Student: The target is a DUF2188 domain-containing protein from Telmatospirillum: MPASDWKTITTDDYAADGISTVERAEFGRSTVDIFPCPQNKGKWKYVIDGKVWGWSDDRESAMRDAEVNGWDSEANTLYGRHMRP

The starting minibinder is: MSAVRRFAERVARRMEHLAEGLRQGVLTPEEVAEAIRDMGERYGLRELFEELTDVFMRYKSMLQDERPFRAFMREVRRVLEEWVRREEERMR

Computed backbone of the complex, before any changes:
Amino acid sequence: MPASDWKTITTDDYAADGISTVERAEFGRSTVDIFPCPQNKGKWKYVIDGKVWGWSDDRESAMRDAEVNGWDSEANTLYGRHMRP
Amino acid sequence: MSAVRRFAERVARRMEHLAEGLRQGVLTPEEVAEAIRDMGERYGLRELFEELTDVFMRYKSMLQDERPFRAFMREVRRVLEEWVRREEERMR
Repeated sequence: MPASDWKTITTDDYAADGISTVERAEFGRSTVDIFPCPQNKGKWKYVIDGKVWGWSDDRESAMRDAEVNGWDSEANTLYGRHMRP
Repeated sequence: MSAVRRFAERVARRMEHLAEGLRQGVLTPEEVAEAIRDMGERYGLRELFEELTDVFMRYKSMLQDERPFRAFMREVRRVLEEWVRREEERMR
């Protein structure tokens, strides 16, 4: 399957970070937001279900990393999948 | 490599990535600690990830320097290796 569509969203959720727009996508039941890091231009943060999850070197990397981690978040337990044959 | 060891390696790499985010100024110590704890909740491994959080908290102010960063990662991997051994023993 191709990656989910990313949409530009205006939101107050990150006002403390000085961010008013994010790019948002859904992966399973997880909602993922990505946005440029205000403190380090060129770097991007990604947030999964309202919790900062990680960062990436550019927008495209943030999209890939956020998708992977969004699906892992939805898989119920990454531990369980790797611990069972 | 066993499934337990593959999981542990992924956790170690994510711990390293989060710590590097702190060095790069893209993540705060609070964000990193919360991300580590969130892993514990999502995976049902609260005790393991509380221990990993404690390791992070001991090193968080020193991670700009390479020697403390390496020491941090050695401690992370020690915690994970000990956990792997217990999990592998349980699965026999």

Tutor: Every structure and binding outcome here is a computed prediction, not a measurement.

Student: How does the variant with R6Y, R14F and V26H fare against the starting design?

Tutor: It is predicted to fare worse. No reliable binding pose emerges. In the parent, R14 hydrogen-bonds to the target's W53 backbone and V26 nestles against its C37, N40, K43 and W55, so either substitution could be responsible.

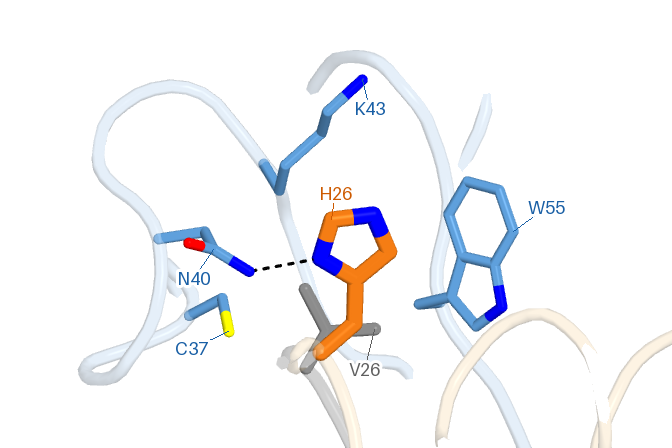
V26H near target C37, N40, K43 and W55, with the old side chain gray, the new one orange and target residues blue. Each close-up shows one of several predicted models, with close polar atoms joined by dashes; the description keeps to bonds found in a majority of the models.

Student: What is the predicted binding consequence of F7V?

Tutor: None. The smaller valine loses helix 1's contact with target L78 and Y79, which suggests the ring contributes little.

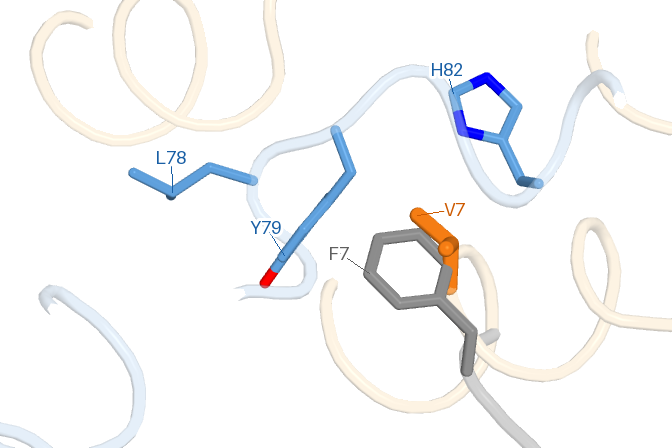
F7V near target L78, Y79 and H82.

Student: True or false: F7Q, E31S and L45I together would favor binding.

Tutor: False; they are predicted to disfavor it strongly, leaving no dependable pose. Serine cannot keep E31's salt bridge to target K45, though that may not be the only cause.

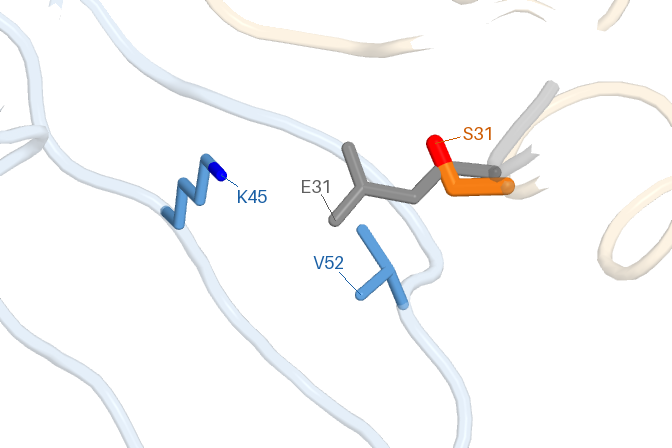
E31S near target K45 and V52.

Student: After M39Q and Y43F, does the binder attach better?

Tutor: Yes, it is modelled to attach better, and this becomes the parent. Both sit in helix 2. Q39 reaches target W53, which methionine did not steadily touch, and F43 settles against target N76, where tyrosine only grazed T77 and L78. Binder R14 also gains a hydrogen bond to target Y46. The credit cannot be divided.

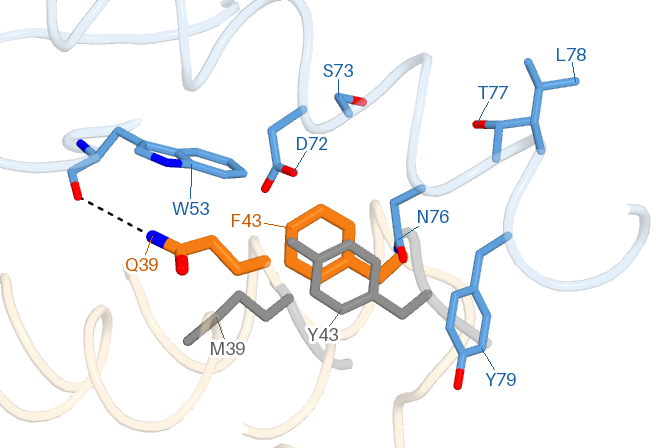
Y43F and M39Q near target W53, N76, T77 and L78.

Student: Is the F7M variant worse at binding than the parent?

Tutor: No, it is predicted to be better, and is carried forward. Methionine keeps the contact with target Y79 and adds N76, to which binder R10 now hydrogen-bonds. A flexible chain may fit this helical surface better than a rigid ring.

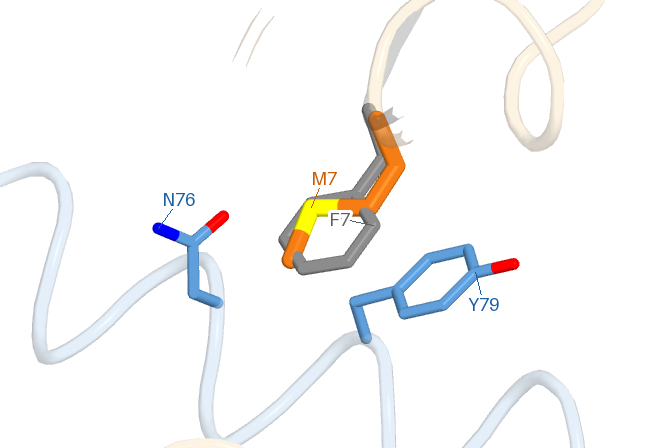
F7M near target N76 and Y79.

Student: Were the binder to carry Q39W, how would it fare?

Tutor: Likely far worse than the parent. Tryptophan still touches target W53 but loses glutamine's hydrogen bond to its backbone. The position seems to reward a polar tip over bulk.

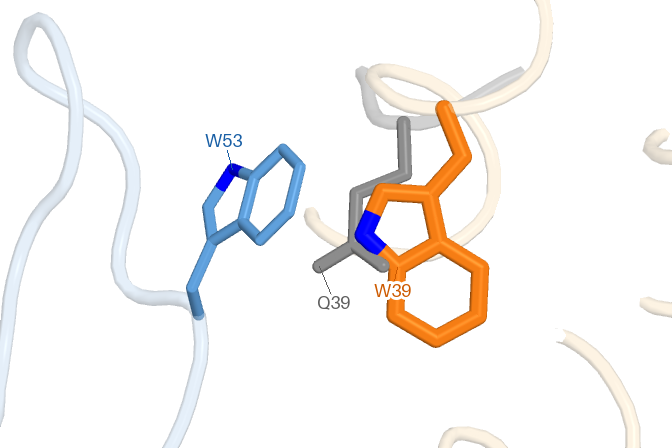
Q39W near target W53.

Student: Briefly, how does the variant with M7V and F43S fare?

Tutor: It is predicted to fare worse. V7 trades target N76 for L78, and serine gives up F43's packing against target W53, S73 and N76. Binder R10 and R14 lose hydrogen bonds too. Both side chains shrink, probably leaving this patch underfilled.

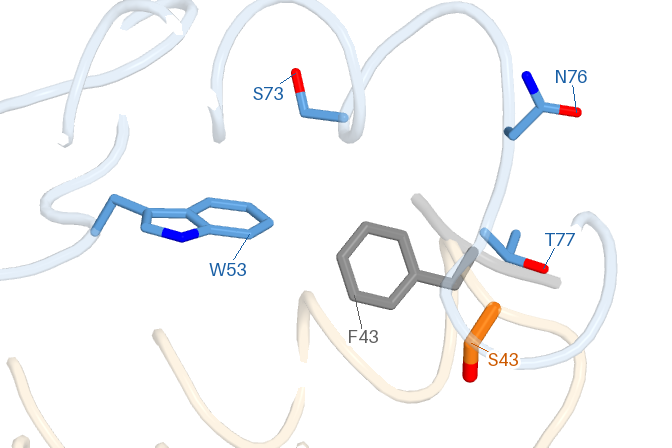
F43S near target W53, S73, N76 and T77.

Student: What is the expected binding consequence of R14M, R42Y and E87K?

Tutor: A steep decline. The pose shifts, and M14 loses arginine's hydrogen bonds to target Y46, N69 and the W53 backbone. Y42 finds new hydrogen bonds but forfeits the salt bridge to target D49, while K87 loses the one to target R84.

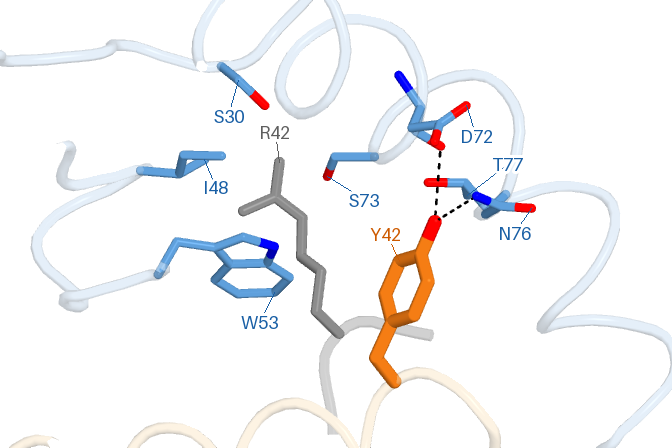
R42Y near target W53, D72, S73 and N76.

Student: True or false: R14A would favor binding.

Tutor: False; it is predicted to disfavor binding strongly. Alanine reaches none of target Y46, N69 or W53, and binder R10 lets go of target N76. This lone substitution points to the long, hydrogen-donating arginine as an anchor.

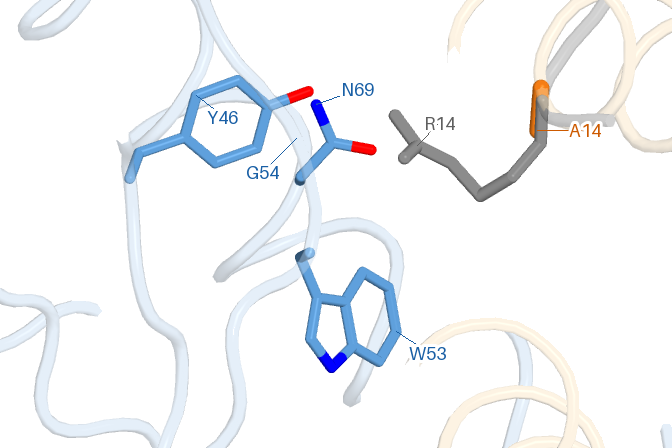
R14A near target Y46, W53 and N69.

Student: After V26Q, D38E and R42Y, does the binder attach better?

Tutor: No, it is modelled to attach far less well. Q26 keeps valine's contacts and adds a hydrogen bond to target N40, and E38 preserves the salt bridge to target K51. Suspicion falls on Y42, which lacks arginine's bonds to target S30, D49 and S73.

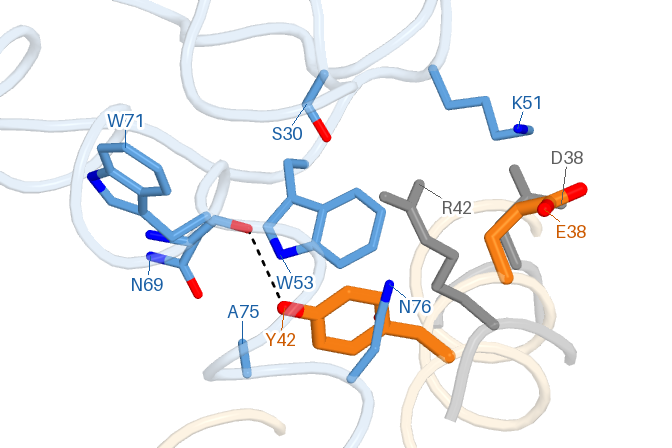
R42Y and D38E near target S30, K51, W53 and N76.

Student: Is the variant with E31K and R42N worse at binding?

Tutor: Yes, it is predicted to be far worse, with no convincing pose. The salt bridges to target K45 and D49 both lose their acid-base pairing, and K31 would put a positive charge beside that lysine.

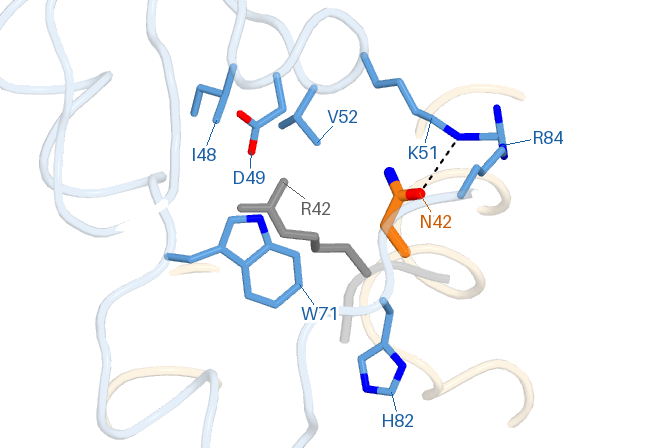
R42N near target I48, D49 and K51.

Student: Were the binder to carry R14F, E20M and A35M, how would it fare?

Tutor: Likely far worse, as no trustworthy pose appears. Phenylalanine cannot make R14's hydrogen bonds, consistent with the alanine result. Replacing E20 against target W55, or enlarging A35 beside target V52, may also contribute.

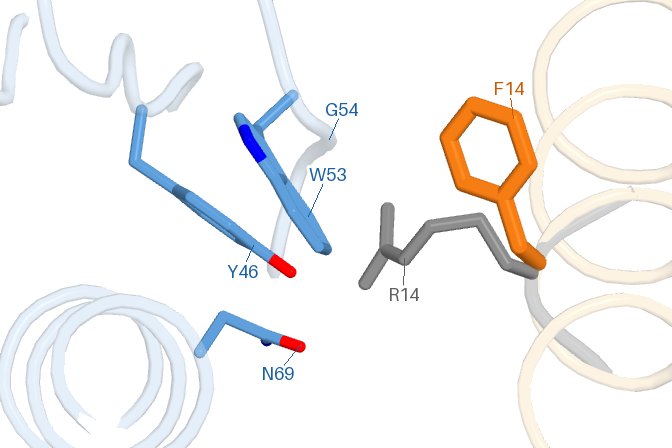
R14F near target Y46, W53 and N69.

Student: How does the variant with A3E, V26I and R42N fare?

Tutor: It is predicted to fare better, and becomes the parent. In the loop, the larger I26 keeps valine's contacts and adds target K45. N42 gives up the salt bridge to target D49 but hydrogen-bonds to S73 and N76, while E3 makes no lasting contact. Asparagine can evidently work here, casting suspicion on E31K in the earlier pair.

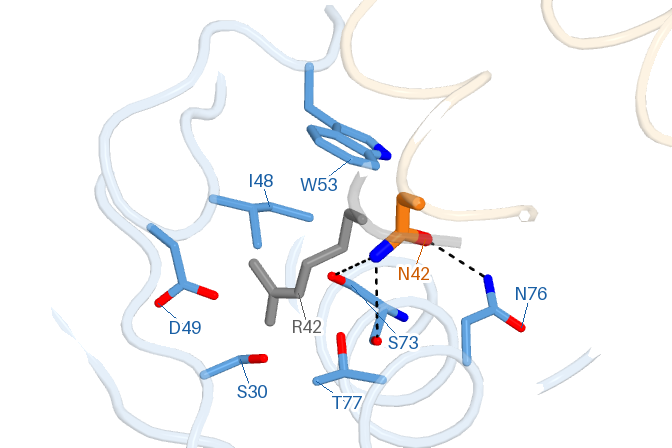
R42N near target D49, W53, S73 and N76.

Student: What is the predicted binding consequence of G21E?

Tutor: A sharp decline, with no credible pose. G21 in helix 1 just brushes target W55, so there is probably no room for glutamate.

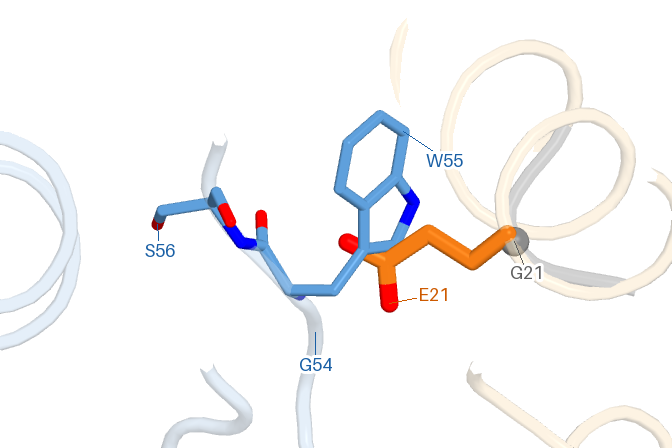
G21E laid onto the parent's pose, near target G54, W55 and S56.

Student: True or false: R6E, H17N and N42K together would favor binding.

Tutor: False; they are predicted to disfavor it strongly. N17 keeps only part of histidine's hydrogen bonding with target W55, and K42 touches target W53 without asparagine's bonds to S73 and N76. Binder R14 and Q39 also lose hydrogen bonds. Position 6 has no stable contact either way, so its role is unexplained.

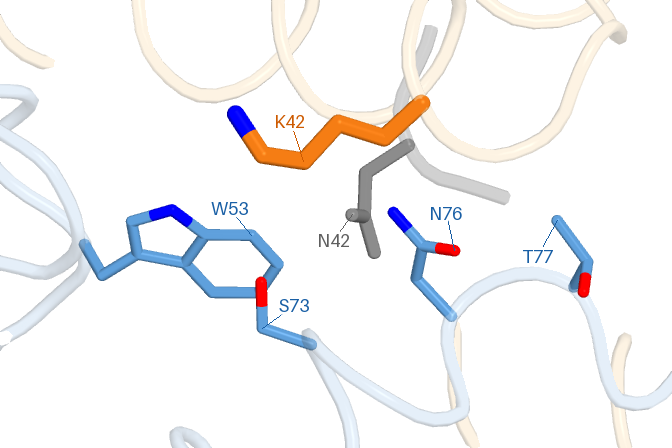
N42K near target W53, S73 and N76.

Student: After L27M, A35E and L45V, does the binder attach better?

Tutor: No, it is modelled to attach far less well, and its pose is uncertain. L27 lies against target K45, and A35 skims target V52, where a buried charge could be costly. The cause is not isolated.

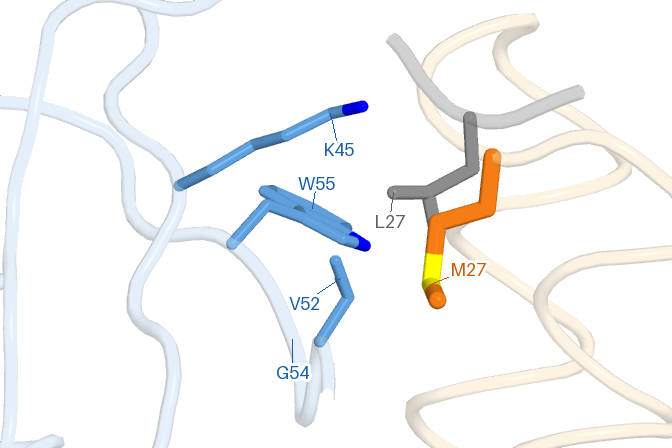
L27M near target K45, V52 and W55.

Student: Is the variant with D38A, Q39M and N42K worse at binding?

Tutor: Yes, it is predicted to be worse. The pose moves, A38 leaves target K51 for W53, and M39 cannot make glutamine's bond to the W53 backbone. K42 bonds to the target's N69 backbone instead of S73 and N76. The added nonpolar contact apparently does not compensate.

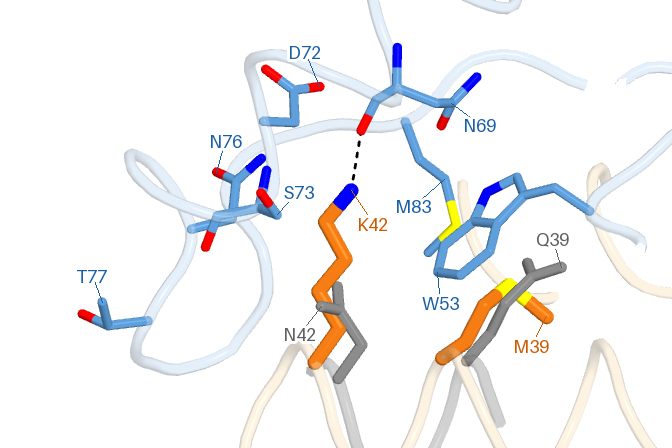
N42K and Q39M near target W53, N69, S73 and M83.

Student: Were the binder to carry H17N, L18N and N42K, how would it fare?

Tutor: Likely better than the parent, so it is kept. N17 preserves histidine's hydrogen bonds with target W55, and N18 bonds to the backbone of target W53, which leucine hardly reached. K42 forms a salt bridge with target D49 and bonds to S73, although binder R14 loses its bonds to target Y46 and W53. H17N and N42K fared poorly alongside R6E, so adding L18N, keeping R6, or both may make the difference.

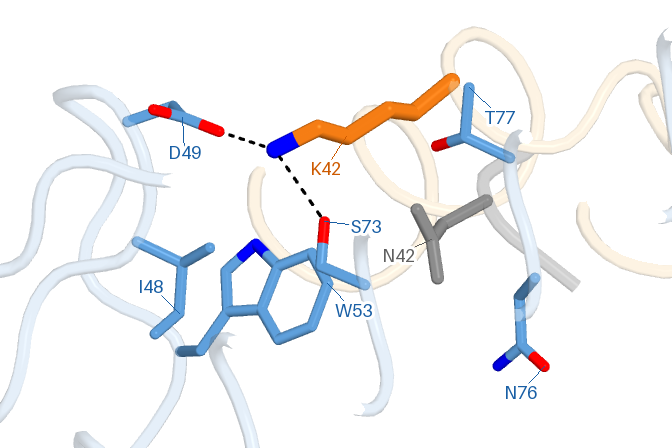
N42K near target D49, W53 and S73.

Student: Which design is best overall?

Tutor: That last variant, predicted to bind far better than the start: MSEVRRMAERVARRMENNAEGLRQGILTPEEVAEAIRDQGEKFGLRELFEELTDVFMRYKSMLQDERPFRAFMREVRRVLEEWVRREEERMR

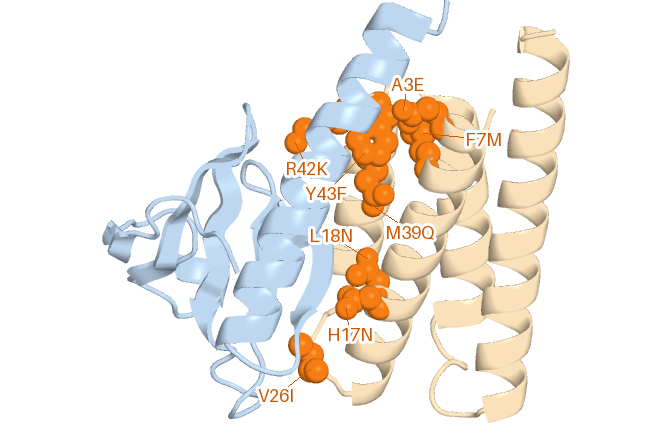
The final complex, with the target pale blue, the binder pale orange and side chains that differ from the start as orange spheres.

Student: What does this target want from a binder?

Tutor: The predictions favor hydrogen bonds along the target strand bearing W53 and W55, with asparagines at binder positions 17 and 18, and glutamine at 39 against W53. They favor arginine at 14, reaching target N69 and D72. Binder M7 and F43 cover the target's helix around N76, and a branched hydrophobic residue at 26 lies against target W55.

Position 42 suits a hydrogen-bond donor reaching target S73, whether arginine, asparagine or lysine, depending on its neighbors. Acidic residues at 31 and 38 complement target K45 and K51.

The predictions most clearly disfavor removing R14, putting tryptophan at 39, and replacing G21 with glutamate. Tyrosine at 42, serine at 43, and loss of the acid at 31 also look unfavorable, though they appear only in combinations.